Researcher: The surface in question is on a phage gp6-like head-tail connector protein from Ruminococcus, where an antibody Fv covers the end of a helix, the following loop and the C-terminal tail.

Target sequence: MLESLKNSLRISHNKLDSDIMSNVDACMEDLKRVGVFVPFDADDCSAILKKAIENYVKWQYDFNGKGEDFRKNYERLRDALSLNEDYTEGI

Starting design: VH: DVQLQQSGAELVRPGASVKLSCKASGYTFTKYYMHWVKQTPVHGLEWIGAIDPRNGGTAYSQKFKGKATKTADKSSSTAYMELRSLTSEDSAVYYCTIENLRYFALAYWGQGTLVTVSS VL: DIVMTQSPKSMSMSVGERVTLSCKASENFSNYLSWYQQKPEQSPKLLIYGASNRATGVPDRFTGSGSATDFTLTLSSVQAEDLADYYCGQAGKTPGTFGAGTKLELK

Modelled complex:
Amino acid sequence: MLESLKNSLRISHNKLDSDIMSNVDACMEDLKRVGVFVPFDADDCSAILKKAIENYVKWQYDFNGKGEDFRKNYERLRDALSLNEDYTEGI
Amino acid sequence: DVQLQQSGAELVRPGASVKLSCKASGYTFTKYYMHWVKQTPVHGLEWIGAIDPRNGGTAYSQKFKGKATKTADKSSSTAYMELRSLTSEDSAVYYCTIENLRYFALAYWGQGTLVTVSS
Amino acid sequence: DIVMTQSPKSMSMSVGERVTLSCKASENFSNYLSWYQQKPEQSPKLLIYGASNRATGVPDRFTGSGSATDFTLTLSSVQAEDLADYYCGQAGKTPGTFGAGTKLELK
């Protein structure tokens, strides 16, 4: 997860590693908040969850000045996942 | 009705292993994280770890790595925890409990299993 | 790890008194604090989640409040059936953590 996000963000150094992972954790927390069932390890996430995390992190960094586009993509993915029985908690 | 039925009390000798069970009913087993909590008079409630029943992924408190092993059987809706190399410090009541994701809280608890380690 | 510090360790009360229990976290975390009640010989039961939300079936005399690092559980009028140990805890961050508990006794 971390190395693929660094590559996607075009970061070649390690000075942001903890901050990137903190944002990954915040994203997974936001997904849990709306009832989306996420694995304990971000590396075990399905492709759609990994895409959601990527958009969330790029939003936080305003990647290429397109942070608003990444926010909209993240929120669309999160909201779609929250309505999909395969990805949500339930009684 | 959500129910977590735990296995019966265990009296075991030091050095042995014990496997505790927690059978779930009244909800879809794969839709909630299963947690295990240890309780002693000295330390109170201590979180041991959790298992993701969808993929078998686990998280452990650092204190319990190497001591506890968690598994889940989707077909029987049963979670297991094995405690190995038992000592008197492992004497406790062990609870299984399920996390409600939206609450970020342990919403339903089993009745507990007493484990007594004595020579 | 998020350390939860509860006070007081124990408290003796008369029926009808107002009780306030304290839980302090070692670092700021949002509304992920829970309160649990454990009566003698019983398992813990969730009382409060998200710092201030009562779980289903919890009497309205139980009120959770606080934010950031300082949280309280208030009983507006203690009943005999409220004799228990009370724990604060969090399960949102790994590892889950609990306070040491507050024992509530009747005089």
């Amino acid at each position: 997860m971390l190395e693929s996000l660094k590559n996607s963000l075009r970061i070649s150094h390690n000075k942001l590693d903890s901050d990137i992972m903190s944002n990954v954790d915040a994203c997974m927390e936001d997904l849990k908040r709306v009832g989306v069932f996420v694995p304990f390890d971000a590396d075990d996430c399905s492709a759609i969850l990994k895409k959601a995390i990527e958009n969330y992190v790029k939003w936080q960094y305003d990647f290429n000045g397109k942070g608003e586009d990444f926010r909209k993509n993240y929120e669309r993915l999160r909201d779609a996942l929250s309505l999909n029985e395969d990805y949500t908690e339930g009684i | 009705d959500v129910q977590l039925q735990q296995s019966g009390a265990e009296l075991v000798r030091p050095g042995a292993s014990v496997k505790l069970s927690c059978k779930a009913s009244g909800y879809t087993f794969t839709k909630y994280y299963m947690h295990w909590v240890k309780q002693t008079p000295v330390h109170g409630l201590e979180w041991i770890g959790a298992i993701d029943p969808r993929n078998g992924g686990t998280a452990y408190s650092q204190k319990f790595k190497g001591k506890a092993t968690k598994t889940a059987d989707k077909s029987s809706s049963t979670a297991y925890m094995e405690l190995r190399s038992l000592t008197s410090e492992d004497s406790a009541v062990y609870y299984c409990t399920i996390e409600n994701l939206r609450y970020f809280a342990l919403a339903y608890w089993g009745q507990g299993t007493l484990v007594t380690v004595s020579s | 790890d998020i350390v939860m510090t509860q006070s007081p360790k124990s408290m003796s009360m008369s029926v009808g008194e107002r009780v306030t229990l304290s839980c302090k976290a070692s670092e700021n975390f949002s509304n992920y604090l829970s309160w649990y009640q454990q009566k003698p010989e019983q398992s813990p039961k969730l009382l409060i989640y998200g710092a201030s939300n009562r779980a289903t079936g919890v009497p309205d005399r139980f009120t959770g409040s606080g934010s950031a690092t300082d949280f309280t559980l208030t009983l507006s009028s203690v009943q005999a059936e409220d004799l228990a140990d009370y724990y604060c805890g969090q399960a949102g961050k790994t590892p889950g953590t609990f306070g040491a508990g507050t024992k509530l006794e009747l005089k």

What meets what?

Modeller: Numbering runs sequentially along each chain. On the target's helix, Lys32 pairs with heavy Glu99, and Glu29 with light Lys93. Its loop presents Phe37 and Phe40 to heavy Tyr33 and neighbors, while its tail, Glu85 to Ile91, meets heavy CDR-H1 and CDR-H3. All structures and binding effects here are computed estimates, untested by experiment.

Researcher: Is the design with heavy L101F and light A91V a weaker or stronger partner?

Modeller: Stronger, the predictions suggest, so it becomes the reference. Heavy Phe101 keeps the leucine's contacts with target Lys32, Phe37 and Glu89 and adds Val36, while light 91 makes no lasting contact either way. Heavy Tyr33 gains a backbone hydrogen bond to target Phe40, and heavy Arg54 loses one to Asp86. The ring plausibly fills this partly hydrophobic spot better, though neither mutation is isolated.

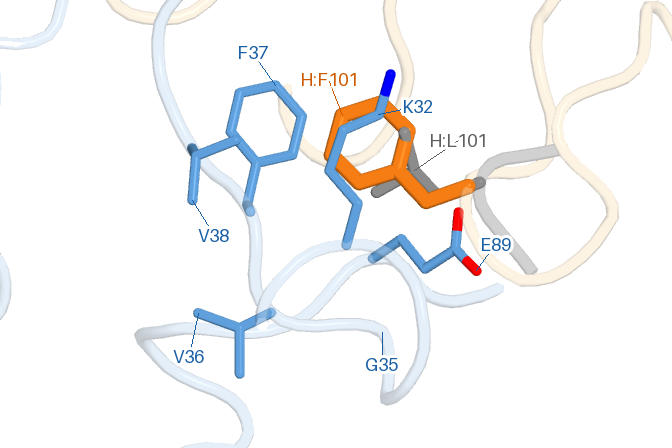
Heavy L101F near target Lys32, Val36, Phe37 and Glu89, with the old side chain gray, the new one orange and target residues blue. Throughout, dashed lines are the polar contacts of just the one model drawn; the discussion ignores those that don't recur across predictions.

Researcher: Following heavy T28I and G57L, how does binding compare with the reference?

Modeller: It is predicted to be far worse. Heavy Thr28 only grazes target Gly90 and Ile91, and heavy Gly57 grazes Phe40. The variant has no reliable pose, and such faint contacts don't explain the loss.

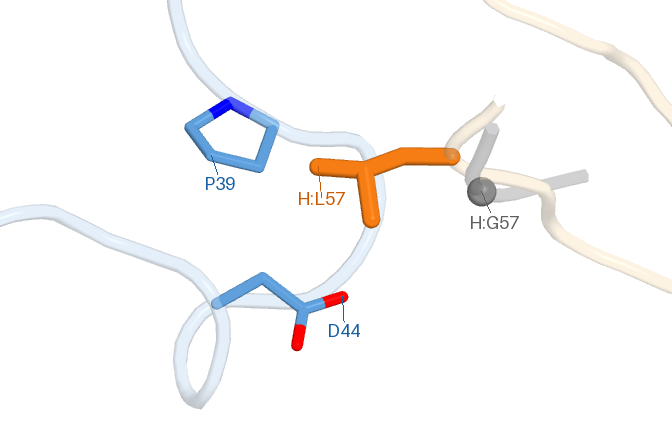
Heavy G57L with target Pro39 and Asp44.

Researcher: Do heavy E99W and F101E tend to improve or spoil binding?

Modeller: They spoil it badly in the prediction, leaving no dependable pose. Tryptophan cannot replace heavy Glu99's salt bridge to target Lys32, and glutamate at heavy 101 would put charge beside target Phe37 and the like-charged Glu89. Either could be responsible.

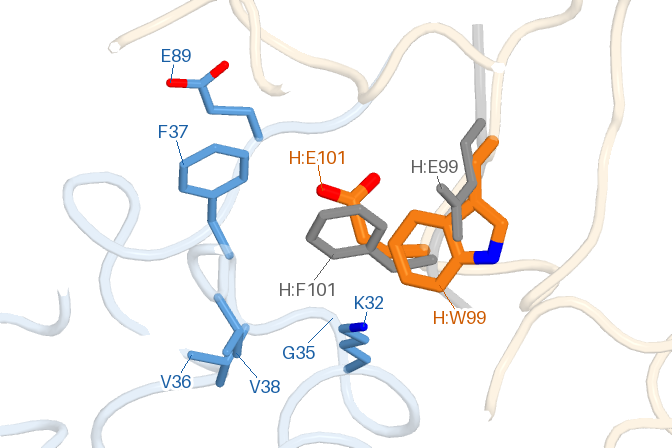
Heavy F101E and E99W with target Lys32, Phe37 and Glu89.

Researcher: If the reference acquires heavy G26I and Y33S, which way does binding move?

Modeller: Sharply downward, by prediction, and the pose is uncertain. Heavy Gly26 merely brushes target Ile91, but heavy Tyr33 lies against Phe37 and Phe40 and hydrogen-bonds to the backbone of Val38 and Phe40. Serine is probably too short for either job.

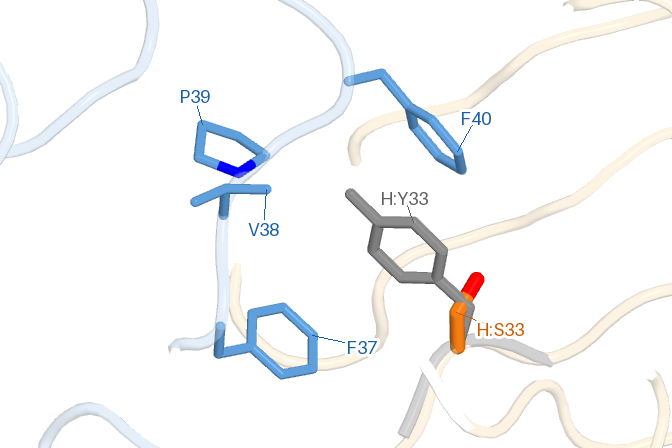
Heavy Y33S laid onto the reference pose, with target Phe37, Val38 and Phe40.

Researcher: Do heavy Y33M and E99D make a weaker or stronger partner?

Modeller: Much weaker is the prediction, with no convincing placement. Methionine is hydrophobic but lacks tyrosine's ring and hydroxyl. Aspartate keeps the charge facing target Lys32 but is one carbon shorter, so it may not reach.

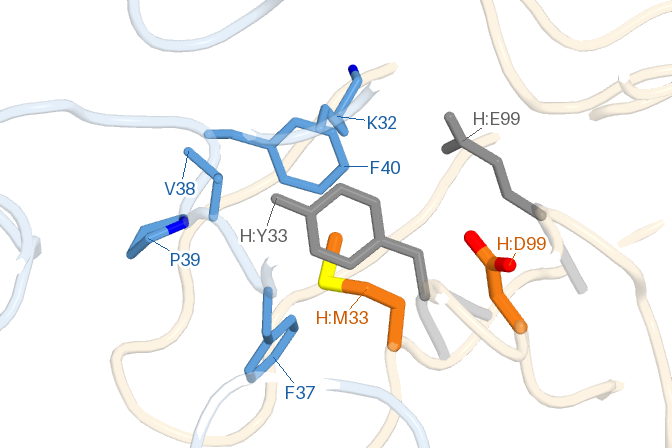
Heavy Y33M and E99D with target Lys32, Phe37 and Phe40.

Researcher: After heavy N100R alone, how does the design compare?

Modeller: It is predicted to bind better and becomes the reference. Both asparagine and arginine make only glancing contact with target Glu89, so the contacts don't explain the gain. A positive charge near the acidic tail may help at a distance.

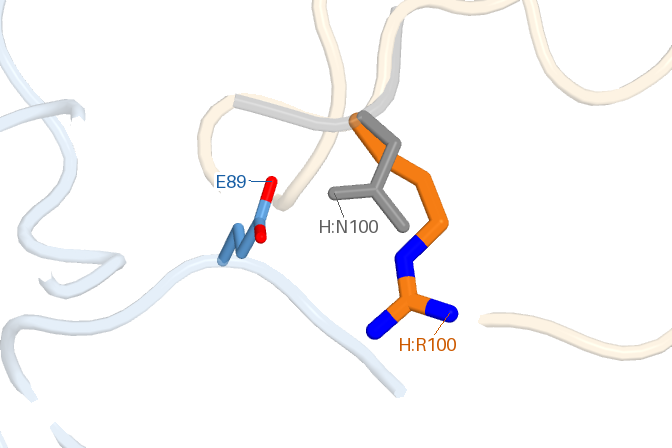
Heavy N100R with target Glu89.

Researcher: Would heavy R54E with light S30K improve binding or spoil it?

Modeller: Spoil it severely, as modelled, with no trustworthy pose. Heavy Arg54 rests on target Phe37, and glutamate would shorten that side chain and reverse its charge near the acidic tail. Light Ser30 hardly reaches target Glu29. Lysine there looks complementary, but the pair fails whatever its share.

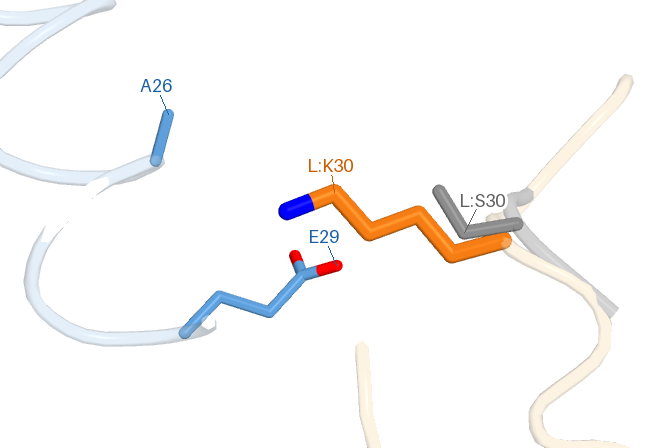
Light S30K laid onto the reference pose, with target Ala26 and Glu29.

Researcher: Suppose the reference takes heavy K31R and Y33L. Where does binding go?

Modeller: The expected direction is steeply down, and the pose is unresolved. Heavy Lys31 hydrogen-bonds to the target's Glu85 backbone and lies along Glu89 and Gly90. Arginine preserves its charge, whereas leucine at heavy 33 cannot make the tyrosine's side-chain hydrogen bonds. Both remain suspects.

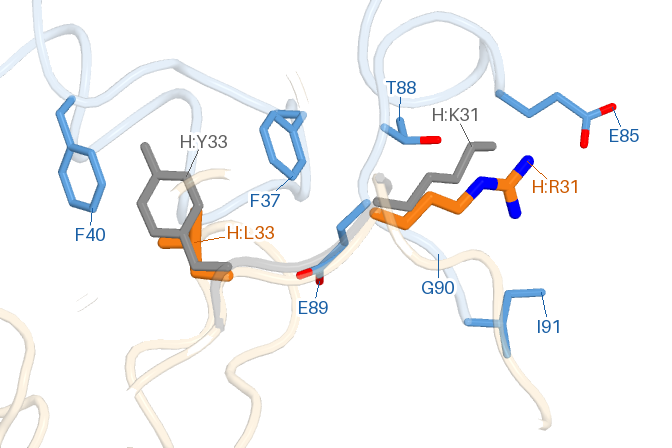
Heavy K31R and Y33L laid onto the reference pose, with target Phe37, Phe40, Glu85 and Glu89.

Researcher: Is the heavy D52Y and E99G design weaker or stronger?

Modeller: Far weaker in the prediction, without a settled pose. Heavy Asp52 already sits against target Phe37 and Phe40, so tyrosine may crowd them. Glycine at heavy 99 removes the charged partner of target Lys32.

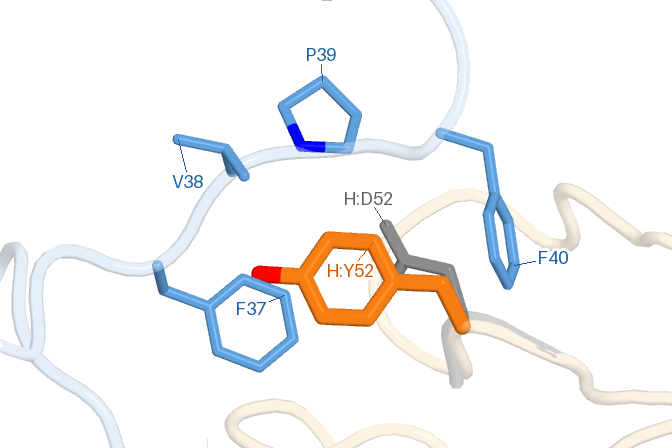
Heavy D52Y laid onto the reference pose, with target Phe37 and Phe40.

Researcher: With heavy Y33I and F101V, how does binding compare?

Modeller: Predicted binding is much worse. Heavy Ile33 still touches both target phenylalanines but loses the hydrogen bonds to the loop backbone. Heavy Val101 gives up Val36 and Phe37 while picking up Gly35, and heavy Arg102 loses Val34. New bonds from heavy Lys31 to Thr88 and heavy Arg100 to Glu89 don't compensate. Small hydrophobic side chains seem a poor substitute for this pair of rings.

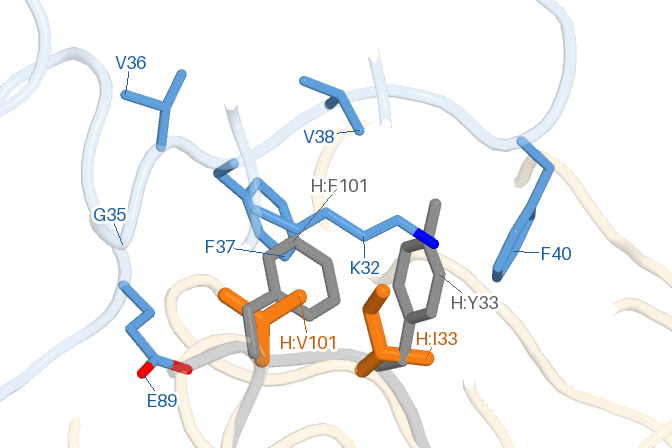
Heavy F101V and Y33I with target Val36, Phe37, Val38 and Phe40.

Researcher: Do heavy F104L and light S30M help or harm?

Modeller: They do substantial harm to predicted binding. Heavy Phe104 spans target Glu29, Lys32 and Arg33, whereas leucine reaches only Lys32. Light Met30, like the serine, just skims Glu29. Heavy Lys31 gains a bond to Thr88, and heavy Arg102 loses Val34. A broad ring probably covers the helix's long side chains better.

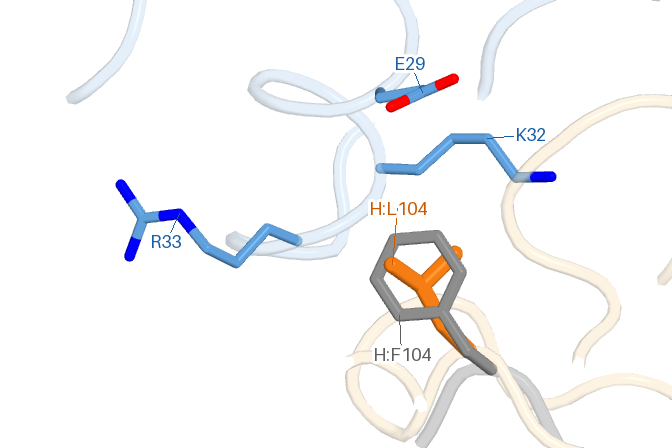
Heavy F104L with target Glu29, Lys32 and Arg33.

Researcher: If heavy I51M and F104K enter the reference, which way does binding shift?

Modeller: Far downward, the prediction says, with no clear pose. Heavy Ile51 has only marginal contact with target Phe40. Lysine at heavy 104 would replace the ring with a positive charge beside target Lys32 and Arg33, which could repel it despite nearby Glu29.

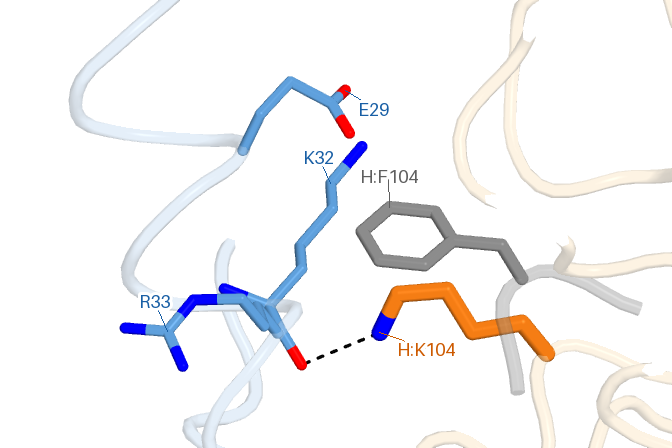
Heavy F104K with target Glu29, Lys32 and Arg33.

Researcher: Do heavy K31R and F104Y give a weaker or stronger partner?

Modeller: A much weaker one, by prediction. Yet heavy Arg31 adds a salt bridge to target Glu85 and a backbone bond to Gly90, and heavy Arg54 regains its bond to Asp86. Heavy Tyr104 trades packing against Glu29 for hydrogen bonds to the backbone of Glu29 and Arg33. These contacts don't account for the drop, although burying polar groups can cost more than their bonds repay.

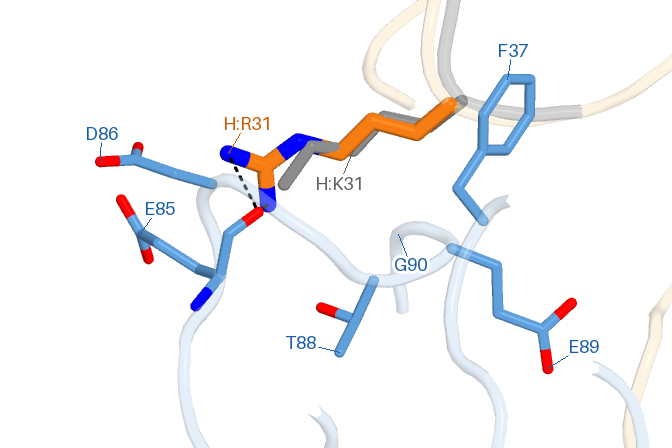
Heavy K31R with target Glu85, Glu89 and Gly90.

Researcher: Following heavy K31H and R100H, how does the design compare?

Modeller: Its modelled binding is far worse. Heavy His31 exchanges the hydrogen bond to target Glu85's backbone for one to Gly90's. Heavy His100 bonds to Glu89 and touches Ile91, more than arginine does. Histidine is mostly neutral, however, so losing two positive charges by the acidic tail may outweigh that.

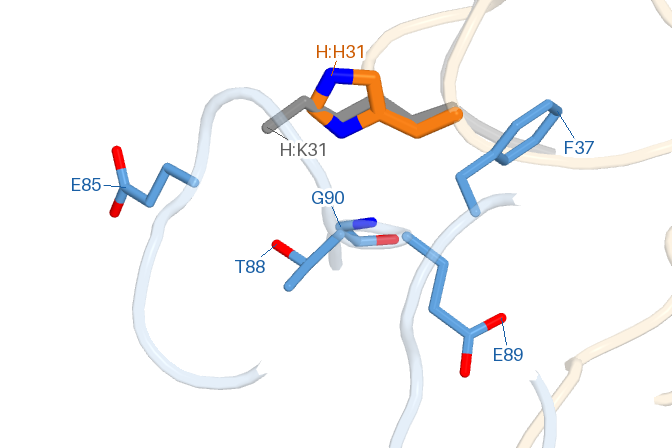
Heavy K31H with target Glu85, Glu89 and Gly90.

Researcher: Do heavy G57W and R102K tend to improve or spoil binding?

Modeller: They are predicted to spoil it greatly, and no credible pose emerges. Heavy Arg102 lies against target Val34 and Gly35 and forms a salt bridge with Glu89. Lysine keeps the charge but lacks the flat guanidinium group. Alternatively, heavy 57, beside target Phe40, may not tolerate bulk, which would also fit the leucine design.

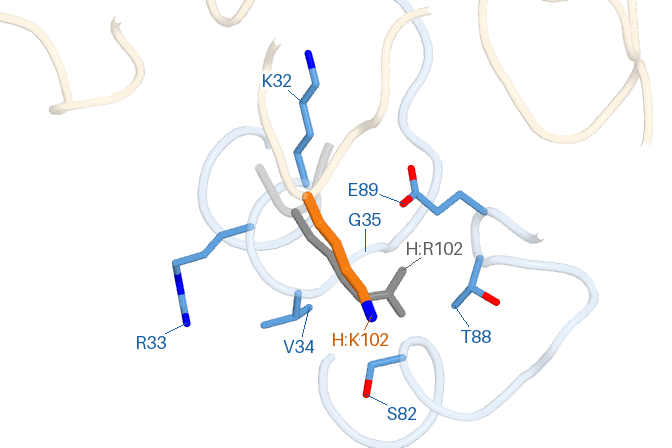
Heavy R102K with target Val34, Gly35 and Glu89.

Researcher: Were the reference to acquire heavy Y32A and light T94L, where would binding move?

Modeller: Upward, according to the prediction, and both mutations are kept. Heavy Tyr32 lies against target Glu89 and Gly90 and bonds to the backbone of Gly90 and Ile91, whereas alanine simply touches Ile91. Heavy Thr28 now packs against Gly90 and bonds to it backbone to backbone, so the tail may be settling into freed space. Light Leu94 reaches target Phe40, where threonine has no stable contact, and heavy Tyr33 adds a bond to the Pro39 backbone. The credit can't be divided.

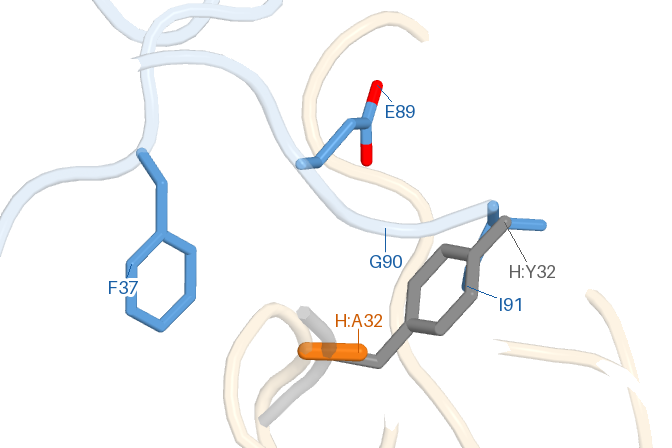
Heavy Y32A with target Glu89, Gly90 and Ile91.

Researcher: Which design is best overall?

Modeller: That one, carrying heavy Y32A, N100R and L101F with light A91V and T94L. It is predicted to bind far better than the start, with a confidently modelled interface.

Final design: VH: DVQLQQSGAELVRPGASVKLSCKASGYTFTKAYMHWVKQTPVHGLEWIGAIDPRNGGTAYSQKFKGKATKTADKSSSTAYMELRSLTSEDSAVYYCTIERFRYFALAYWGQGTLVTVSS VL: DIVMTQSPKSMSMSVGERVTLSCKASENFSNYLSWYQQKPEQSPKLLIYGASNRATGVPDRFTGSGSATDFTLTLSSVQAEDLADYYCGQVGKLPGTFGAGTKLELK

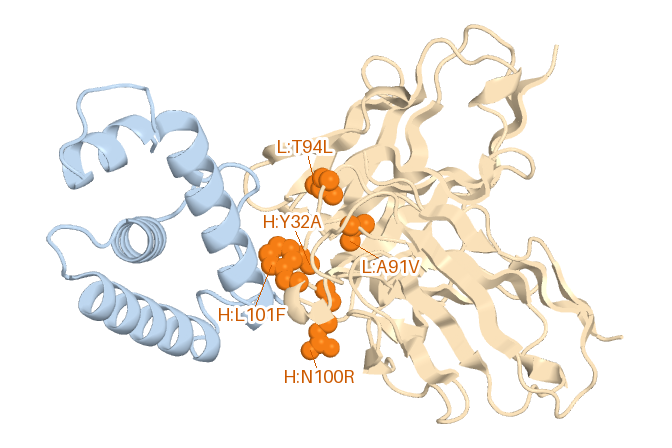
The whole final complex, with the target pale blue, the binder pale orange and side chains that differ from the start as orange spheres.

Researcher: What does this target want from a binder?

Modeller: On its loop, the predictions favor aromatic and hydrophobic cover for Phe37 and Phe40. Heavy Tyr33 supplies a ring plus hydrogen bonds to the backbone, supported by heavy Phe101 and light Leu94. On its helix, they favor heavy Glu99 opposite Lys32, light Lys93 opposite Glu29, and heavy Phe104 lying across Glu29, Lys32 and Arg33. Along its acidic tail, they favor positive side chains, namely heavy Lys31, Arg100 and Arg102, with a small residue at heavy 32 as heavy Tyr27, Ile98 and Tyr108 gather around target Ile91.

They argue against replacing heavy Tyr33, Glu99 or Phe104, even conservatively, shrinking heavy 101 or making it acidic, and adding bulk at heavy 57. Only heavy N100R is assessed alone, so these preferences are largely inferred from pairs. Extra hydrogen bonds are, by themselves, no guarantee of better predicted binding.